Editing a Minibinder Against Elongation Factor Ts

The starting design is a 69-residue, three-helix minibinder that rests its second and third helices against elongation factor Ts from Methylacidiphilum infernorum. All structures and binding outcomes here are computed predictions, with no measurements behind them.

Target sequence: MANSLSVHLVKELREKTGAAIMDCKKALEVSKGDIDEAEKWLRQQGIAKAKKKSERLTPEGVIASYIHAGDKIGVLVEVNCETDFVARTPTFKELAKEVAIQIAAASPRFLSKEDIPKEVLDEERQKIIESLKGQNKEDLDKVVQEKLEKFIVDSCLLEQPFVKDQSITVRDLICQRIAQIGENIVVRRFVRFQLGEEIEN

Starting design: MSLEEVKKIVIAEMGKIGAQNPKFRKIFEDLKIEMINSDSVDSPESYIFIYKMFLELVKEEKEKEKKNQ

Structure prediction before any mutation:
Amino acid sequence: MANSLSVHLVKELREKTGAAIMDCKKALEVSKGDIDEAEKWLRQQGIAKAKKKSERLTPEGVIASYIHAGDKIGVLVEVNCETDFVARTPTFKELAKEVAIQIAAASPRFLSKEDIPKEVLDEERQKIIESLKGQNKEDLDKVVQEKLEKFIVDSCLLEQPFVKDQSITVRDLICQRIAQIGENIVVRRFVRFQLGEEIEN
Amino acid sequence: MSLEEVKKIVIAEMGKIGAQNPKFRKIFEDLKIEMINSDSVDSPESYIFIYKMFLELVKEEKEKEKKNQ
């Protein structure tokens, strides 16, 4: 009875989170069978595990591609891991494809918030301030910061809500995969083409 | 039985089942990654639990295929 119920709950949590089986089992034990609390616990543990691994070199990986239906949007993305063994697994390749689909769908300009040039942030801040000019708002600095944060979330791949599960970010997805696979994983670079887009010189 | 002996047996048995069907092979490959790389798979009981989970996932996949026929 108890082993059967434990297998069922572990399977359900794994389907919901993508976490490794034994991590799901531990989360349910810590959370006394509460799936929602177990999910919160796994998110925190995934962040901790990813942080421990974040300095490891990632010399291996794949180039993933995605052409959206209709042939108007194309993506290439480089996703790195530690070993060629992991790079060749379906689990790793599926992650890389999910990232490519994300880029196609959500059109990020940068990899992470740390990659945004200061001049781009300053320009966006000034646009927001100008758009609020003449408005009688009590805490204008707070409104500017909230709008700037929305710009960051929308523009940075790692900070975007994951299109297949909007309750997590792409950064959270990668942390979950690092915890599941046991290797550091880095999205190194990407390109997105849209037919007819302006080309910067 | 040692941890390494249990690990080898579990992987071999899962591999035999995985060879029967591409969908079973995918299940096997995913769980194999977890067994090799996870810090939480550190005892014979852990490998046995993963094997039980593998069998359940294969059973569900077999049931889906019957419904689609």
């Amino acid at each position: 009875m108890a082993n059967s119920l434990s297998v069922h709950l572990v399977k359900e949590l794994r389907e919901k989170t993508g976490a490794a089986i034994m991590d799901c089992k531990k989360a349910l034990e810590v959370s006394k069978g509460d799936i929602d609390e177990a999910e919160k616990w796994l998110r925190q543990q995934g962040i901790a595990k990813a942080k421990k691994k974040s300095e490891r070199l990632t010399p291996e990986g794949v180039i993933a591609s995605y052409i959206h239906a209709g042939d108007k949007i194309g993506v290439l993305v480089e996703v790195n891991c530690e070993t060629d063994f992991v790079a060749r697994t379906p689990t790793f390749k599926e992650l890389a494809k999910e990232v490519a689909i994300q880029i196609a769908a959500a059109s990020p300009r940068f990899l992470s918030k740390e990659d945004i040039p200061k001049e781009v942030l300053d320009e966006e801040r000034q646009k927001i301030i100008e758009s609020l000019k003449g408005q009688n708002k009590e805490d204008l600095d707070k409104v500017v910061q909230e709008k700037l944060e929305k710009f960051i979330v929308d523009s940075c791949l790692l900070e975007q809500p994951f299109v297949k599960d909007q309750s997590i970010t792409v950064r959270d997805l990668i942390c979950q995969r690092i915890a599941q696979i046991g290797e550091n994983i880095v999205v190194r670079r990407f390109v997105r083409f849209q037919l007819g887009e302006e080309i910067e010189n | 039985m040692s941890l390494e002996e249990v690990k080898k047996i579990v992987i071999a048995e899962m591999g035999k089942i995985g060879a029967q069907n591409p969908k079973f092979r995918k299940i096997f490959e995913d769980l194999k990654i977890e067994m090799i790389n996870s810090d939480s798979v550190d005892s014979p009981e852990s490998y046995i639990f993963i094997y039980k989970m593998f069998l359940e996932l294969v059973k569900e996949e077999k049931e889906k295929e019957k419904k689609n026929q």

Helix 2 lies across the target's Phe85, Thr89 and Ile181, with polar links to its Arg14 and Thr91. Helix 3 covers a hydrophobic patch formed by the target's Val7, Val10, Ile21 and Met22. Each mutant is built on and compared with the template, meaning the best design so far. Residues belong to the binder unless assigned to the target.

1. Glu60→Tyr replaces a helix 3 residue that forms a salt bridge with target Lys11 but sits near target Glu15. Predicted affinity is higher, and the mutant becomes the template. Tyrosine packs against that lysine, and relief of repulsion between the glutamates may outweigh the lost bridge.

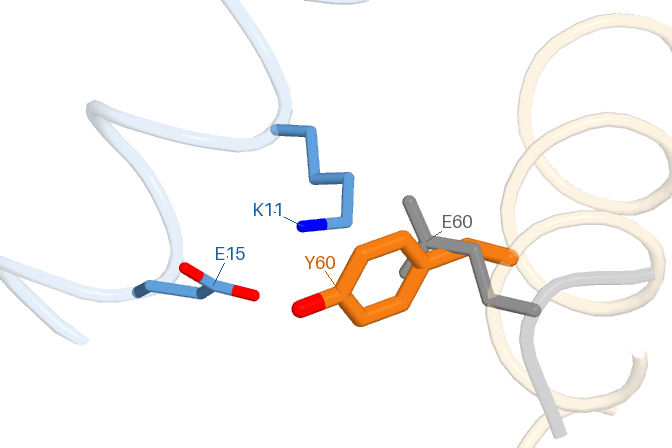
Glu60→Tyr beside target Lys11 and Glu15, with the old side chain gray, the new one orange and target residues blue. Only one of the repeated predictions is pictured each time, with dashes for its possible hydrogen bonds; some don't hold up in repeat predictions, and the text doesn't count them.

2. Ile9→Glu, Asp39→Glu and Tyr60→Asp alter, respectively, a residue off the interface, a loop residue grazing target Lys53, and the ring against target Lys11. The mutant scores slightly below the template and is dropped. Glu39 gains salt bridges to target Lys52 and Lys53, and Asp60 to target Lys11. Packing lost at Ile36 and Ile50 may offset them.

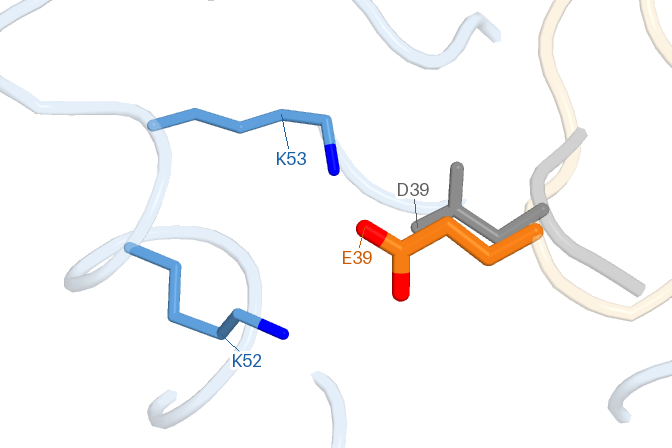
Asp39→Glu with target Lys52 and Lys53.

3. Glu29→Met changes a helix 2 residue that only brushes target Pro90. Predicted binding is reduced, so the template stands. The complex cannot be modelled reliably, leaving the cause unclear.

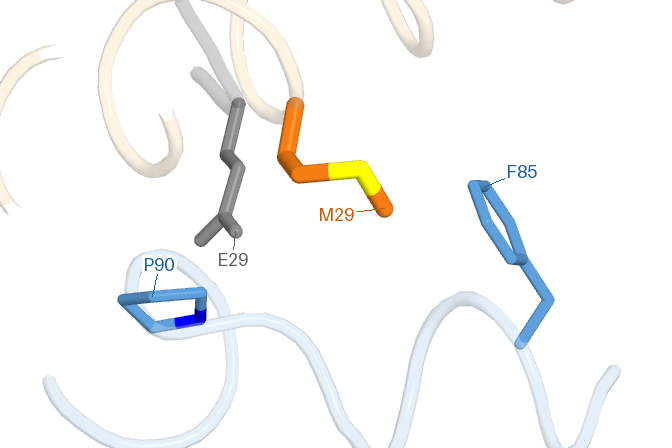
Glu29→Met with target Phe85 and Pro90.

4. Glu34→Ser shortens a helix 2 residue that pairs with target Arg14, touches target Ala20 and hydrogen-bonds to the backbone of target Ile21. This is a far poorer predicted binder and is discarded. No trustworthy structure emerges, but serine, short and uncharged, probably cannot maintain those links.

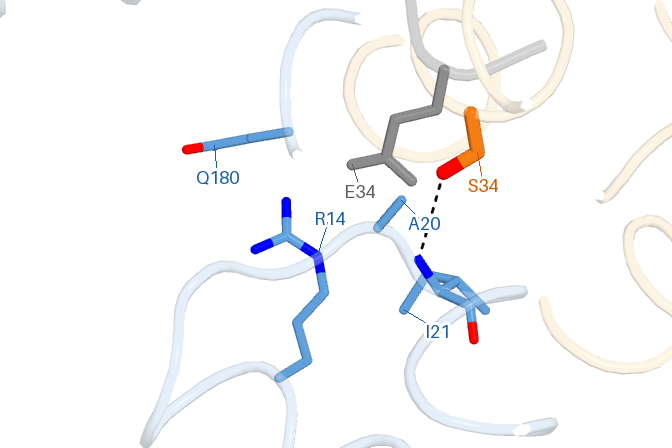
Glu34→Ser with target Arg14, Ala20, Ile21 and Gln180.

5. Ile33→Val, Met53→Val and Tyr60→Asp come together. Ile33 touches target Thr89 and Ile181; Met53 covers target Val7, Val10, Lys11 and Ile21; Tyr60 meets the same lysine. The set is predicted to improve binding and is carried forward. Val33 adds target Phe85, Val53 retains target Val7 and Ile21, and Asp60 restores a salt bridge. Asp30 also reaches the backbone of target Thr91, so smaller side chains may let the helices settle better, though no edit is isolated.

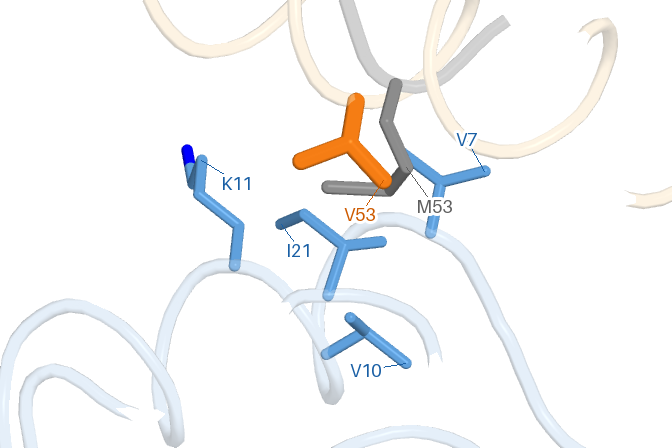
Met53→Val with target Val7, Val10, Lys11 and Ile21.

6. Glu29→Met, at a residue now resting on target Pro90, accompanies Pro44→Arg, off the interface in helix 3. Predicted binding is essentially unchanged, and neither is kept. Met29 finds target Phe85 while Ile36 loses it, perhaps an even trade; Arg44 makes no lasting contact.

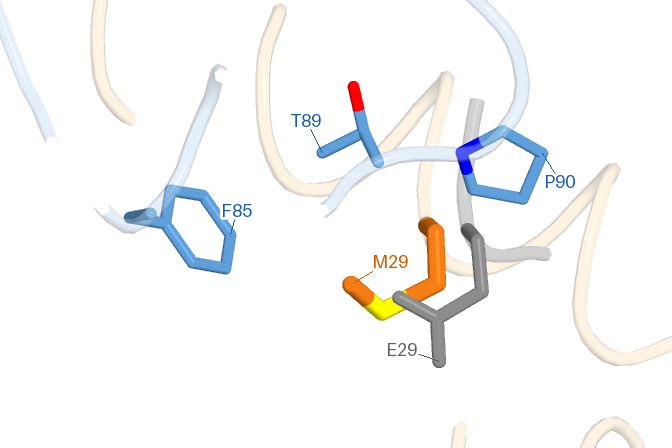
Glu29→Met with target Phe85, Thr89 and Pro90.

7. Lys26→Glu, Lys32→Glu, Asp39→Glu and Ile50→Tyr are combined. Lys26 touches target Pro90 and pairs with target Glu94, Lys32 has no stable partner, Asp39 grazes target Lys53, and Ile50 lies on target Ile21 and Met22. The mutant scores above the template and replaces it. Glu26 gives up the salt bridge, Glu39 sits free, and Tyr50 keeps isoleucine's partners. New packing of Glu32 on target Phe85, and of Asp30 on target Pro90 and Thr91, may explain the joint gain.

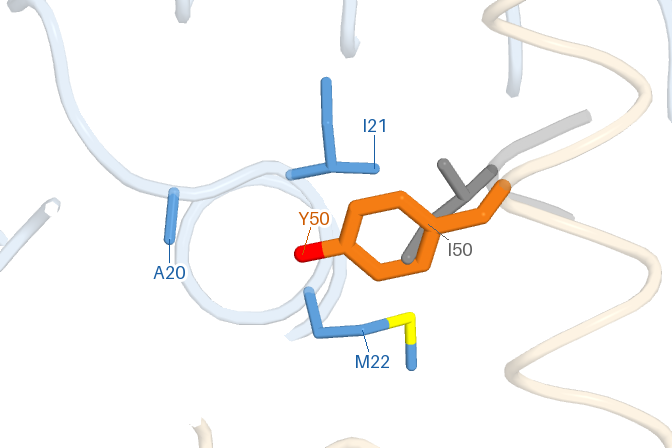
Ile50→Tyr with target Ala20, Ile21 and Met22.

8. Glu29→Met, Pro44→Arg and Ile48→Leu change one residue skimming target Thr89 and Pro90 and two outside the interface. Predicted affinity stays about level, and the template remains. Met29 packs against target Arg88 and Pro90, apparently to little net effect, while the other two stay unengaged.

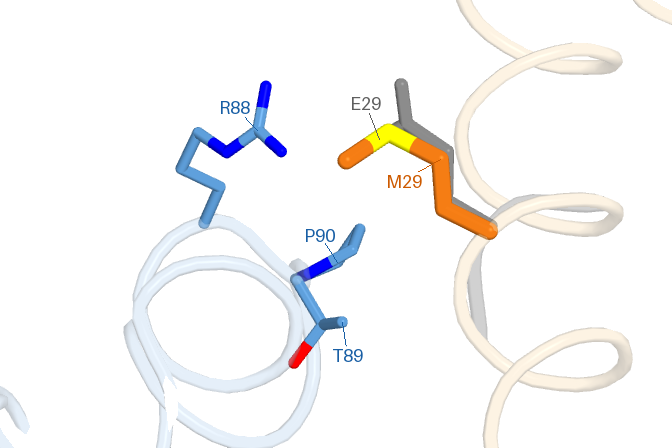
Glu29→Met with target Arg88, Thr89 and Pro90.

9. Asp30→Phe replaces a helix 2 residue that nestles against target Pro90 and Thr91, hydrogen-bonding to the threonine's side chain and backbone. Predicted affinity is much lower, and the edit is rejected. The ring touches target Arg14, Thr91 and Gln180 but cannot supply those bonds. Its bulk probably disturbs neighbours too, since Glu32, Val33 and Glu34 all lose contacts.

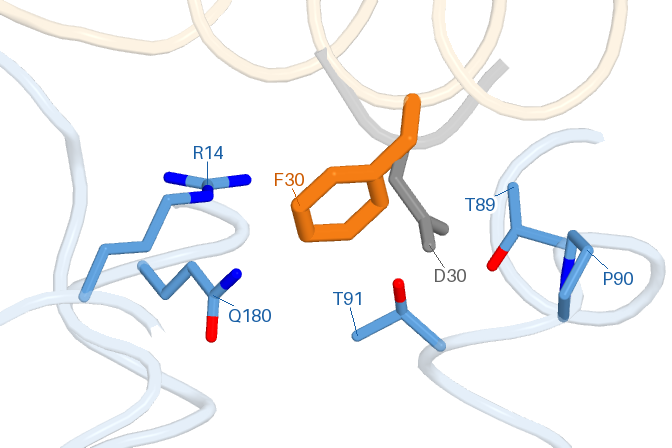
Asp30→Phe with target Arg14, Pro90, Thr91 and Gln180.

10. Glu29→Met is paired with Val33→Ala. Glu29 skims target Thr89 and Pro90, while Val33 sits among target Phe85, Thr89 and Ile181. The result is a slightly better predicted binder and the new template. Met29 leans on target Arg88, and Ala33 keeps only target Phe85. These contacts do not readily explain the gain.

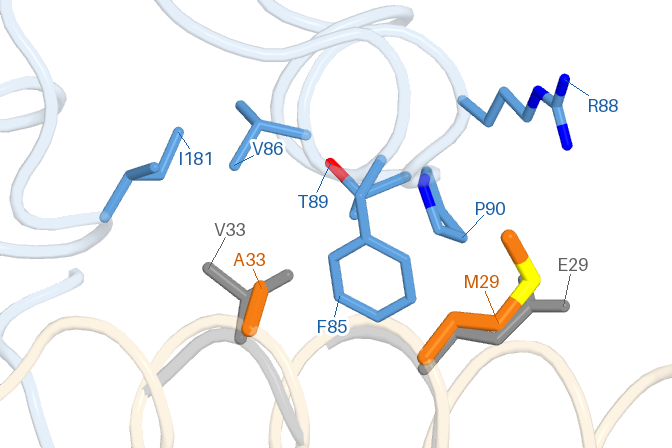
Val33→Ala and Glu29→Met with target Phe85, Arg88, Thr89, Pro90 and Ile181.

11. Ala33→Val enlarges a residue touching target Phe85, alongside Pro44→Arg away from the interface. Together they are predicted to impair binding and are dropped. Val33 adds target Val86 and Ile181, yet Asn37 leaves target Gly182 and Leu57 leaves target Lys11. A shifted fit may be responsible, but neither edit can be singled out.

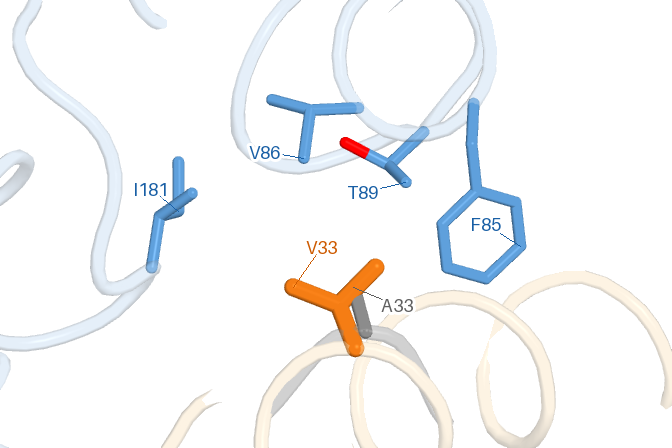
Ala33→Val with target Phe85, Val86, Thr89 and Ile181.

12. Ala33→Val comes with Tyr50→Ile and Tyr51→Phe. Ala33 touches target Phe85, Tyr50 covers target Ile21 and Met22, and Tyr51 has no regular partner. Predicted binding is slightly improved, and all three enter the template. Val33 again adds target Val86 and Ile181, Ile50 keeps tyrosine's partners, and Phe51 stays unengaged. Val41 and Phe49 regain target Met22, which may help; valine's value at position 33 could depend on the accompanying edits.

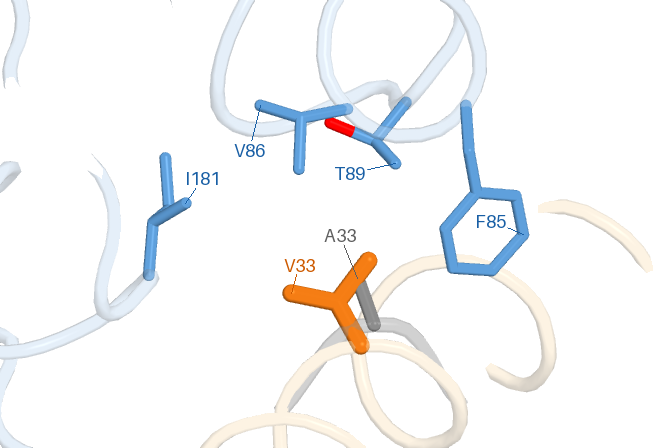
Ala33→Val with target Phe85, Val86, Thr89 and Ile181.

13. Ser2→Thr, Lys67→Ala and Asn68→Ala alter the chain ends, which lie clear of the target. The mutant scores about even with the template and is not kept. The replacements also stay clear, probably explaining the indifference.

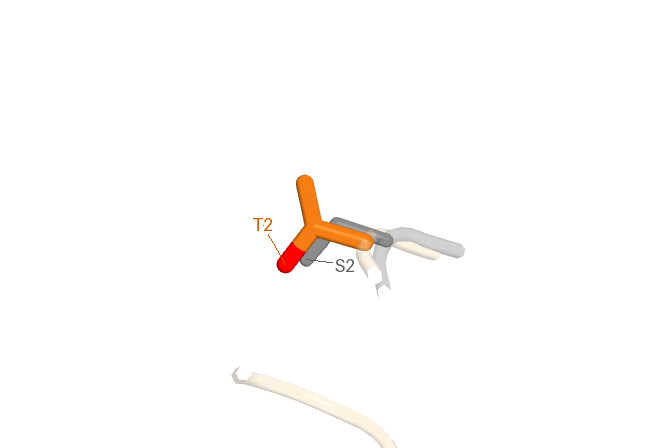
Ser2→Thr, with no target residue near enough to draw.

14. Met29→Leu and Phe49→Gln affect both interface helices. Met29 touches target Arg88 and Pro90, while Phe49 spans target Val7, Val10, Ile21, Met22 and Lys25. Predicted affinity is lower, so the template holds. Leu29 makes only glancing contacts, and Gln49 retains just target Met22 and Lys25. Uncovering the hydrophobic patch is a likely cost, although either edit could contribute.

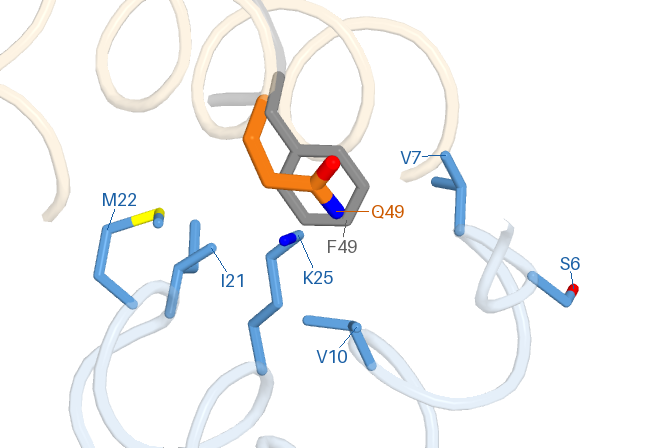
Phe49→Gln with target Val7, Val10, Ile21, Met22 and Lys25.

15. Gly18→Ala in helix 1 joins Ile48→Leu and Lys62→Glu in helix 3, all at sites lacking sustained target contact. Predicted binding hardly moves, and the edits are left behind. None of the new side chains engages the target, which is presumably why.

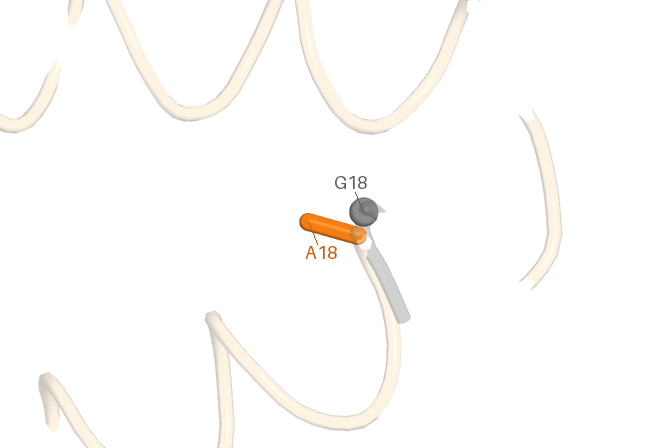
Gly18→Ala, with no target residue near enough to draw.

16. Phe24→Ser removes a helix 2 ring that lies outside the interface. The mutant is a comparable predicted binder and is not adopted. Serine finds no target partner either, suggesting this position matters little for recognition.

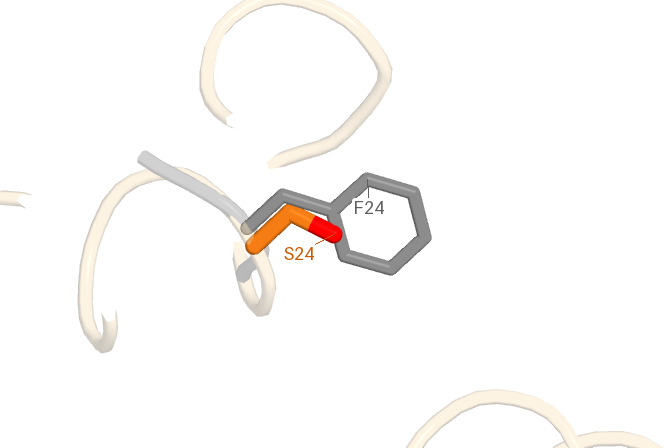
Phe24→Ser, with no target residue near enough to draw.

The best design overall is mutant 12, which differs from the start by Lys26→Glu, Glu29→Met, Lys32→Glu, Ile33→Val, Asp39→Glu, Tyr51→Phe, Met53→Val and Glu60→Asp. It is a far better predicted binder than the starting design, with an interface modelled at moderate confidence.

Final design: MSLEEVKKIVIAEMGKIGAQNPKFREIFMDLEVEMINSESVDSPESYIFIFKVFLELVKDEKEKEKKNQ

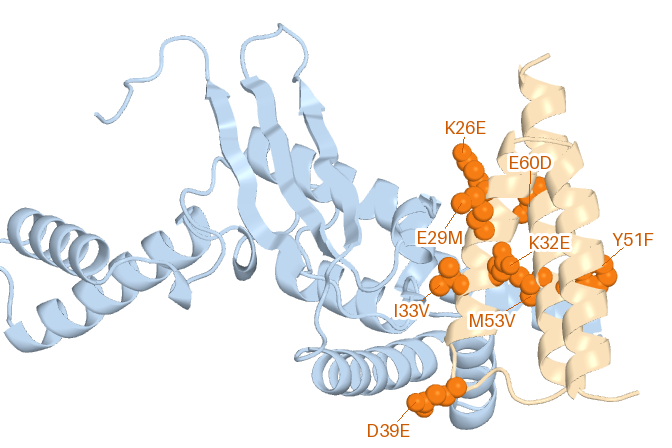
The final complex, with the target pale blue, the binder pale orange and side chains that differ from the start as orange spheres.

Against this target, the predictions most clearly favor two acidic anchors on helix 2: Asp30, hydrogen-bonded to target Thr91, and Glu34, linking target Arg14 and the backbone of target Ile21. Between them, a compact hydrophobic residue at position 33, valine or alanine, suits the surface around target Phe85.

On helix 3, they favor hydrophobic cover for target Val7, Val10, Ile21 and Met22: phenylalanine at 49, isoleucine or tyrosine at 50, and valine at 53, though this evidence comes from combined edits. Position 60 can meet target Lys11 with either tyrosine or aspartate, while methionine at 29 gives mixed results.

The predictions argue against a bulky ring at 30, a short neutral residue at 34 and, less certainly, a polar one at 49. Extra salt bridges at the rim do not guarantee better predicted binding, and mutants edited only outside the interface leave it about the same.